# Reading an antibody interface through its substitutions

A lone tyrosine is the only aromatic residue in this site, a patch of largely hydrophobic strands and an adjoining loop. The target is a secretion system C-terminal sorting domain-containing protein from a Bacteroidota bacterium, and the binder is an antibody Fv. Every structure and outcome here is computed, not measured.

Target: MNEVFPNPARDILYIQNCELGTSVIYSATGQLIGEFRIDDQLNSINVSSFEQGLYLFNTKAFAIGILLP

Starting design: VH: EVQLQQSGAELVRAGSSVKMSCKASGYFSTFDIINWVKQRPGQGLEWIGYIFPEDGYTKYNEKFKGKTTLTVDKSSSTAYMQLRSLTSEDSAVYFCARLDLSNPDIYEYYWGQGTTLTVSS VL: DISMTQGTSSLSARLGDRVTISCRASQDIGGNLNWYQQKPDGTVSLLIYYASKLQSGVPSRFSGSGSGTDYSLTISTLEQEDIATYFCQQIYSDPPTFGGGTKLEIK

Folding the sequences together gives this model.
Amino acid sequence: MNEVFPNPARDILYIQNCELGTSVIYSATGQLIGEFRIDDQLNSINVSSFEQGLYLFNTKAFAIGILLP
Amino acid sequence: EVQLQQSGAELVRAGSSVKMSCKASGYFSTFDIINWVKQRPGQGLEWIGYIFPEDGYTKYNEKFKGKTTLTVDKSSSTAYMQLRSLTSEDSAVYFCARLDLSNPDIYEYYWGQGTTLTVSS
Amino acid sequence: DISMTQGTSSLSARLGDRVTISCRASQDIGGNLNWYQQKPDGTVSLLIYYASKLQSGVPSRFSGSGSGTDYSLTISTLEQEDIATYFCQQIYSDPPTFGGGTKLEIK
């Protein structure tokens, strides 16, 4: 089961039970925020510098909207 | 092929409310974001806000908070914008625009044809 | 809010001319800039995203360039169908603000 949490998130976004590979985060206006590799060495993303709002986390296997209050 | 079909022109009295629609072809994906944009005659474009159809989350330009409510009906693939307490300043063409981020190799951003709103005294 | 300035509100050029439309942001936007075309009938479409990437279906005579605060849209060989108003938009921070537009006419 693919999980990205917490939602809402403030500082750290955790990734659990996701397929290995590249994931992408977009802002709600379409800005490419970053590409992230999911592997044994990366289970979290620091989002403390992100503007408040909705972000789309896309792995090609699934997608989820992440709210940063 | 038409991606977004907006409702027809509206002529309304000042002080009233109006609700316009924006129907997408097909179903909303989990990556769709519907933006709304205002264009007054002889003026530029102003971003009103967006709605995320998957869960109904909205974000508004501070300028339009209190004036605008964005909603969506997933079953009919239709987004709505309601404007309240109408004044002549609300007379404009209003666009919806669908940002579809489902394919990271393609930037898909489609605009509706616009809905003209005229507010009379 | 980030203000976007298009230095020319109206531009006349001849068929076949090379045309450049400028757009300046009030701060560095890191290439997070889109260009739109609004035809005389009012229809709006995306031309360029991320400052320089051509949207699918857009003729190759259109190109975008720039970085930091200064951006340009270029039409290498102006055609009749290019009569339109051109808008830039920053997508770096909310609200994603637009430039005032440049109306392009063929003389």
């Amino acid at each position: 089961m693919n999980e990205v949490f917490p939602n809402p998130a403030r500082d750290i976004l955790y990734i659990q039970n996701c397929e290995l590979g590249t994931s992408v985060i977009y802002s709600a206006t379409g800005q490419l925020i970053g590409e992230f590799r999911i592997d044994d060495q990366l289970n979290s993303i620091n989002v403390s510098s992100f503007e408040q709002g909705l972000y789309l986390f896309n792995t090609k296997a699934f997608a989820i909207g992440i709210l940063l209050p | 092929e038409v991606q977004l079909q907006q409702s027809g022109a509206e002529l309304v009295r000042a002080g009233s409310s109006v609700k316009m629609s924006c129907k997408a072809s097909g179903y909303f994906s989990t990556f769709d974001i519907i933006n709304w944009v205002k264009q007054r005659p002889g003026q530029g474009l102003e971003w009103i806000g967006y709605i995320f159809p998957e869960d109904g989350y909205t974000k508004y330009n501070e300028k339009f908070k209190g004036k605008t409510t964005l909603t969506v009906d997933k079953s009919s693939s239709t987004a709505y914008m309601q404007l309240r307490s109408l004044t002549s300043e609300d007379s404009a063409v209003y666009f919806c625009a669908r940002l579809d981020l489902s394919n990271p190799d393609i930037y898909e951003y489609y605009w509706g044809q616009g809905t003209t709103l005229t507010v009379s005294s | 809010d980030i203000s976007m300035t298009q230095g020319t509100s109206s531009l006349s050029a001849r068929l076949g001319d090379r045309v450049t439309i400028s757009c300046r942001a009030s701060q560095d936007i890191g290439g997070n800039l889109n260009w739109y075309q609004q035809k005389p009938d009012g229809t709006v479409s995306l031309l360029i995203y991320y400052a320089s990437k051509l949207q699918s279906g857009v003729p190759s005579r259109f190109s975008g360039s720039g970085s930091g605060t200064d951006y340009s849209l270029t039409i290498s060989t102006l055609e009749q169908e290019d009569i339109a108003t051109y808008f830039c938009q920053q997508i770096y921070s909310d609200p994603p603000t637009f430039g005032g537009g440049t109306k392009l006419e063929i003389k």

H: and L: mark the binder's heavy and light chains, and unprefixed residues belong to the target. Numbering is sequential along each chain. Each variant is made from and compared with the incumbent, the best design so far.

## H:Y to M at position 57, H:L to H at position 101

What do these substitutions in CDR-H2 and CDR-H3 do? They are predicted to be strongly deleterious. H:Y57 lies against L54 and L67, while H:L101 contacts Y26, G30 and L56 and hydrogen-bonds to N58 through its backbone. The variant has no reliable pose, perhaps because polar histidine suits this greasy surface poorly.

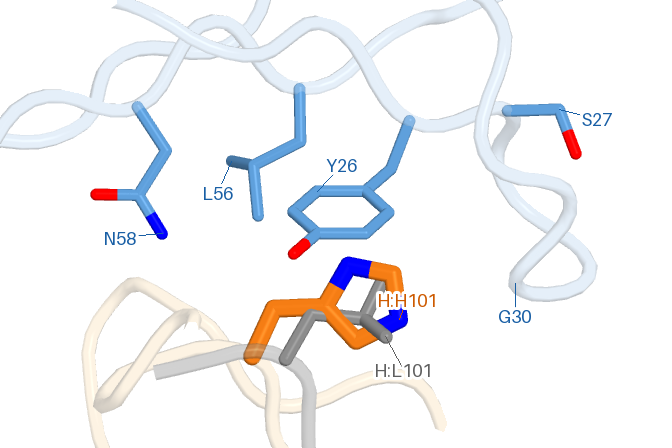
H:L to H at position 101 appears with Y26, L56 and N58, with the old side chain gray, the new orange and the target blue. Dashes in these pictures mark polar contacts in a single prediction; some don't hold up in repeat predictions, and the text doesn't count them.

## L:Q to H at position 55, L:D to S at position 94

How does this light-chain pair fare? The prediction is deleterious. L:Q55 has no lasting target contact, and L:D94 in CDR-L3 sits near the likewise negative E51. Removing that charge might seem helpful, but the variant's placement is uncertain and the contacts offer no explanation.

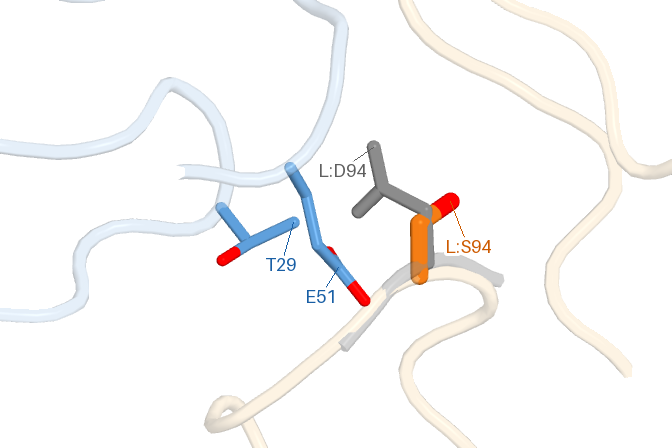
L:D to S at position 94 appears with T29 and E51.

## H:F to M at position 52

Can methionine stand in for phenylalanine? The exchange is predicted to be deleterious. H:F52 covers L54, L56 and G65, whereas no dependable pose emerges with methionine. A flat ring probably fits these strands better than a flexible chain.

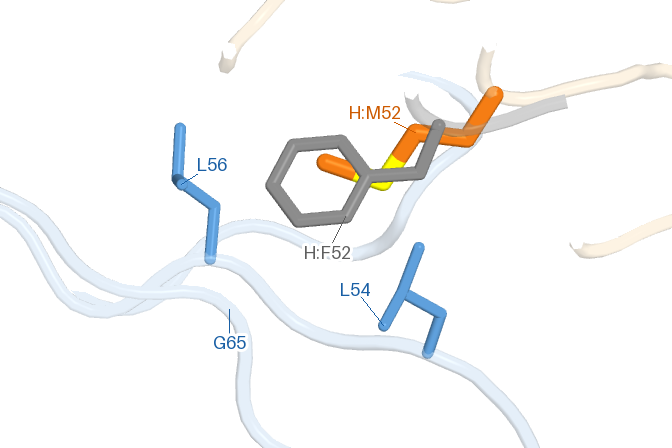
H:F to M at position 52 appears with L54, L56 and G65.

## H:L to T at position 101, H:Y to S at 107, L:Y to L at 92, L:S to Y at 93

What if both CDR3 loops change? The predicted effect is strongly deleterious. H:L101 and H:Y107, which rests on G30, become smaller polar residues, while the original light-chain pair only grazes Q31 and E51. Lost packing is plausible, but the new interface is unresolved.

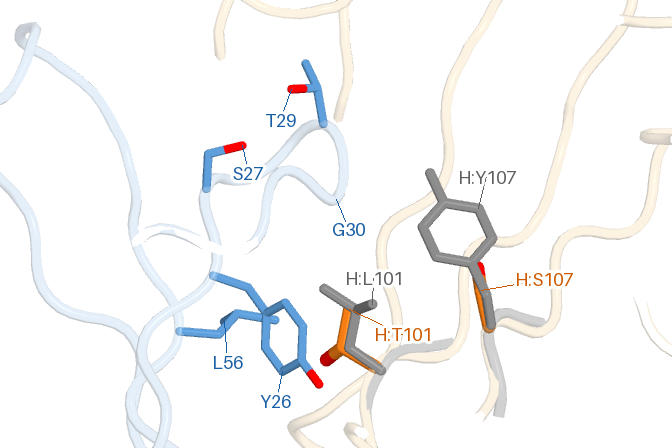
H:L to T at position 101 and H:Y to S at 107 are overlaid on the incumbent's pose with Y26, G30 and L56.

## L:D to H at position 94

What does histidine alone do here? It is predicted to be strongly deleterious. The like-charge pairing with E51 is removed, yet no credible pose remains. An apparent repulsion is evidently a poor guide at this position.

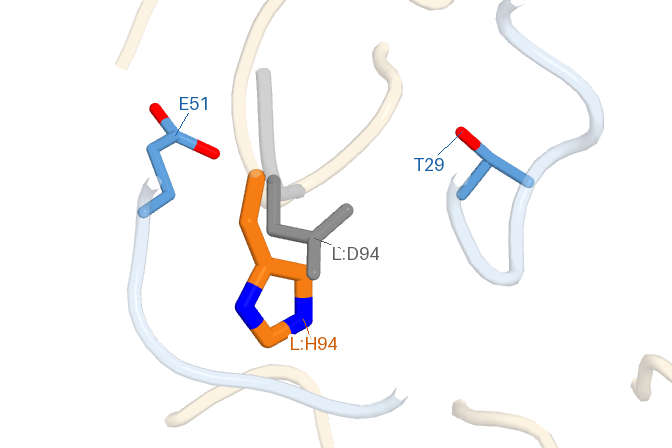
L:D to H at position 94 is overlaid on the incumbent's pose with T29 and E51.

## H:I to V at position 33, H:Y to V at 50, H:Y to S at 107, L:Y to H at 50

How do four smaller side chains compare? Together they are predicted to be strongly deleterious. The originals contact A28, G30, L32, L54 and L56, and both position 50 tyrosines hydrogen-bond to target backbone. The variant cannot be placed reliably, possibly because so much packing is trimmed at once.

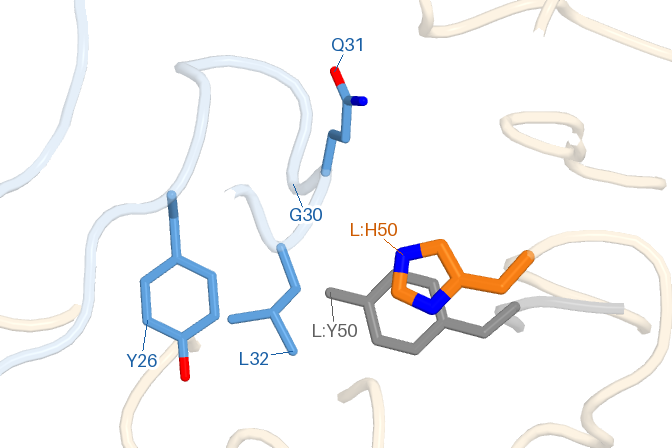
L:Y to H at position 50 appears with G30 and L32.

## H:N to D at position 103

Does an added CDR-H3 charge matter? It is predicted to be neutral. Asparagine has no persistent contact and aspartate only brushes N58, so the starting design remains the incumbent.

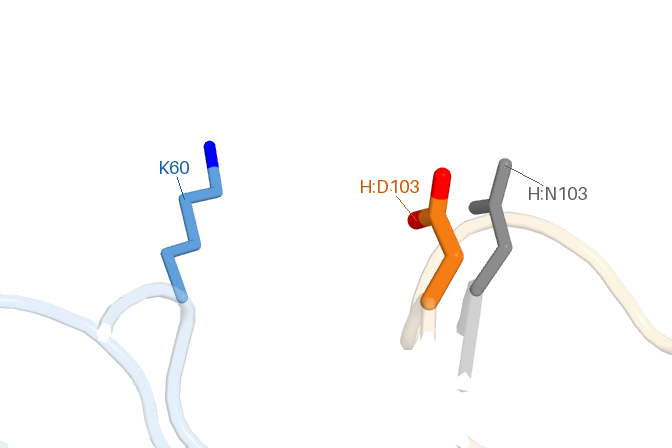
H:N to D at position 103 appears with K60.

## H:F to Y at position 52

What difference does one hydroxyl make? It is predicted to be beneficial, and this variant becomes the incumbent. The ring still covers L54, L56 and G65. Elsewhere, H:T30 gains a hydrogen bond to the A63 backbone and H:D105 loses its salt bridge with K60, suggesting that the binder settles a little differently.

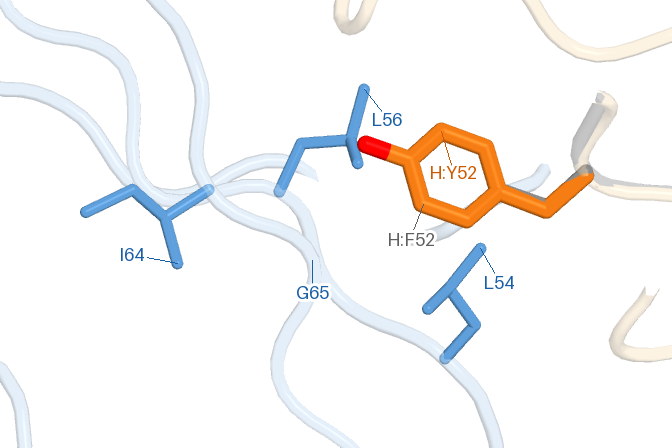
H:F to Y at position 52 appears with L54, L56 and G65.

## H:F to L at position 31, H:Y to R at 57, H:L to W at 101, L:Y to L at 50

What follows when three rings go and another arrives? The prediction is strongly deleterious, with no trustworthy pose. The substitutions affect H:F31's packing on N58, F62 and A63, the leucine contacts of H:Y57 and H:L101, and L:Y50's hydrogen bond to G30. Leucine's side chain cannot make that bond, and tryptophan may crowd its neighbours, but neither effect is isolated.

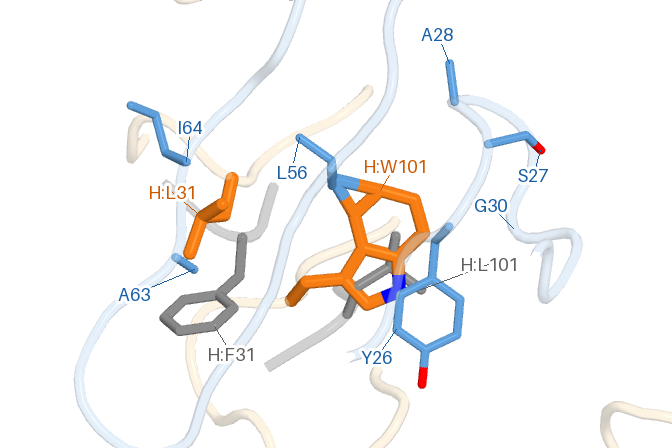
H:L to W at position 101 and H:F to L at 31 appear with Y26, L56 and A63.

## H:E to G at position 54, L:D to G at position 94

And if two acids become glycines? This is predicted to be strongly deleterious. H:E54 has no stable contact, but L:D94 now hydrogen-bonds to E51 through its backbone. Glycine may loosen the loops, though the variant's pose is too uncertain to tell.

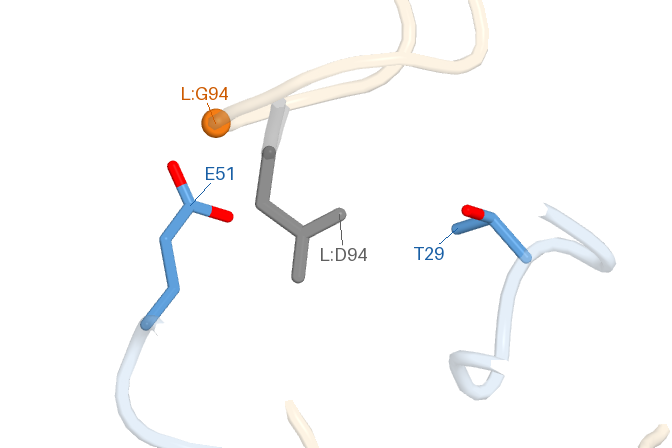
L:D to G at position 94 is overlaid on the incumbent's pose with T29 and E51.

## H:T to D at position 30, H:Y to F at 50 and 57, L:S to N at 93

What happens when four hydroxyl-bearing residues change? The result is predicted to be deleterious. Both phenylalanines keep their packing, but hydrogen bonds vanish from H:T30 to A63, H:Y50 to L54 and L:S93 to E51. Bonds to Q52 and T29 also go, so lost polar contacts are a likely cause.

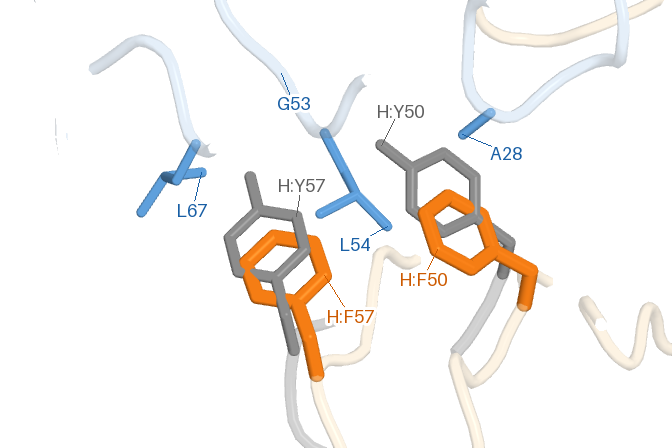
H:Y to F at positions 50 and 57 appears with A28, L54 and L67.

## H:Y to E at position 52, H:K to R at 59, H:L to P at 99, L:Y to E at 50

How do glutamates, arginine and proline fare together? They are predicted to be strongly deleterious, leaving no convincing pose. In the incumbent, H:K59 bonds to the Q52 backbone and H:L99 touches T29. Replacing the tyrosines beside L54, L56 and G30 may bury unpartnered charges, although any of the four could contribute.

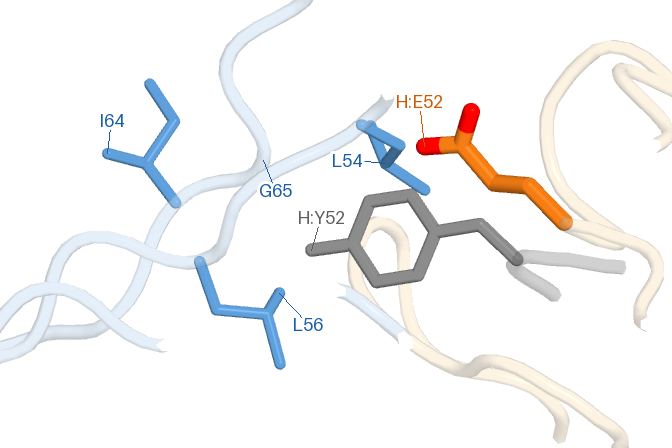
H:Y to E at position 52 appears with L54, L56 and G65.

## H:L to A at position 101

What does shortening this leucine do? The predicted effect is deleterious. Alanine keeps the Y26 contact and the backbone bond to N58 but no longer reaches L56, and contacts around T29 rearrange. Leucine seems well sized to bridge Y26 and L56.

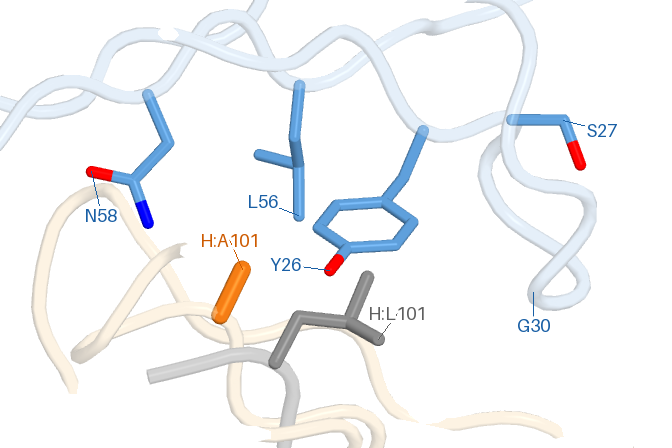
H:L to A at position 101 appears with Y26, L56 and N58.

## H:F to A at position 31, L:P to T at position 95

What about alanine in CDR-H1 with threonine in CDR-L3? The pair is predicted to be beneficial and is carried forward. H:A31 gives up packing on N58, F62 and A63, merely skimming L56 and A63, while neither L:P95 nor L:T95 engages the target. H:S102 gains a backbone bond to N58 and L:I91 packs against T29, though H:Y50 lets go of L54 and H:I33 of A28. The interface may be reseating, but neither substitution can take sole credit.

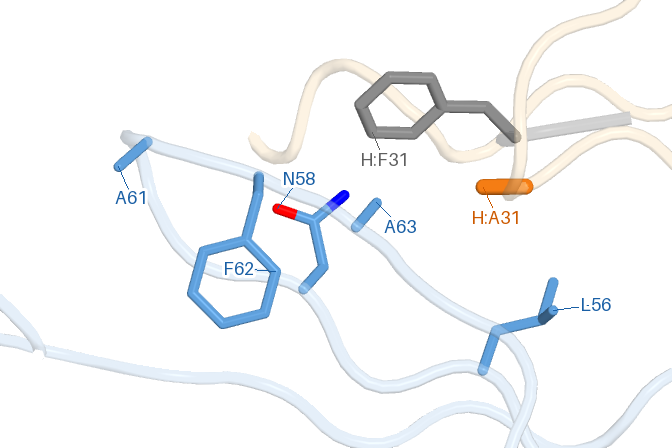
H:F to A at position 31 appears with N58, F62 and A63.

## H:Y to Q at position 107, L:Y to Q at position 92

Can glutamines replace these tyrosines? The swap is predicted to be neutral, so the incumbent stays. H:Q107 turns a glancing contact into a hydrogen bond to the G30 backbone, and L:Q92, like the tyrosine, only grazes Q31. An added bond need not improve a design.

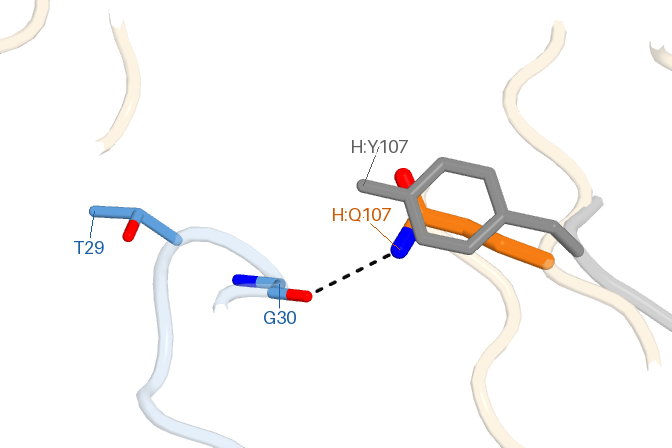
H:Y to Q at position 107 appears with T29 and G30.

## H:E to Y at position 54, L:G to R at 30, L:G to N at 31, L:Y to W at 50

How do four larger side chains compare? They are predicted to be beneficial, giving a new incumbent. H:Y54 reaches I64, where glutamate has no lasting contact. L:W50 keeps the bond to G30 and adds packing against Y26 and L32. The CDR-L1 positions stay out of steady contact, so the rings are the likelier contributors, though neither is tested alone.

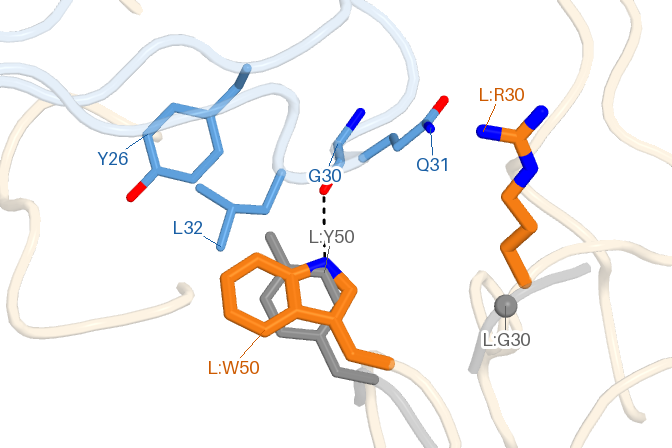
L:Y to W at position 50 and L:G to R at 30 appear with Y26, G30 and L32.

## H:Y to I at position 52, L:D to S at position 94

What does isoleucine do alongside serine? The combination is predicted to be strongly deleterious. H:Y52 covers L54, L56 and G65 and by now bonds to the G65 backbone, whereas isoleucine retains only L54. Neighbouring contacts with I64 also disappear. L:S94, like the aspartate, just brushes T29. The lost ring is a plausible cause, but serine may share responsibility.

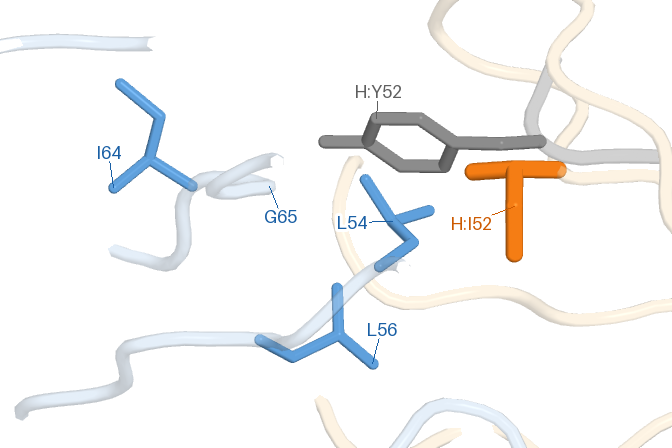
H:Y to I at position 52 appears with L54, L56, I64 and G65.

## What does this target want?

The best design, predicted to be far better than the start, carries H:A31, H:Y52, H:Y54, L:R30, L:N31, L:W50 and L:T95.

Final design: VH: EVQLQQSGAELVRAGSSVKMSCKASGYFSTADIINWVKQRPGQGLEWIGYIYPYDGYTKYNEKFKGKTTLTVDKSSSTAYMQLRSLTSEDSAVYFCARLDLSNPDIYEYYWGQGTTLTVSS VL: DISMTQGTSSLSARLGDRVTISCRASQDIRNNLNWYQQKPDGTVSLLIYWASKLQSGVPSRFSGSGSGTDYSLTISTLEQEDIATYFCQQIYSDTPTFGGGTKLEIK

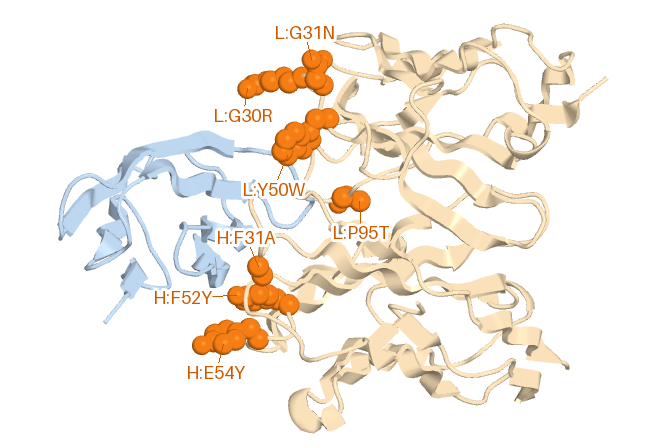
The final complex shows the target in pale blue, the binder in pale orange and the substituted side chains as orange spheres.

The predictions favor tyrosine at H:52, lying across L54, L56 and G65, and leucine at H:101, bridging Y26 and L56 while its backbone bonds to N58. On evidence from combined substitutions only, they also favor tryptophan at L:50 against Y26 and L32, tyrosine at H:54 against I64, and a small residue at H:31. H:T30 bonding to A63, H:Y57 over L54 and L67, and L:I91 at T29 support the modelled interface.

They disfavor non-aromatic residues at H:52, shortening H:L101, and stripping several hydrogen-bonding groups at once. They also favor keeping L:D94, since every variant replacing it fares worse, for reasons the contacts leave unclear.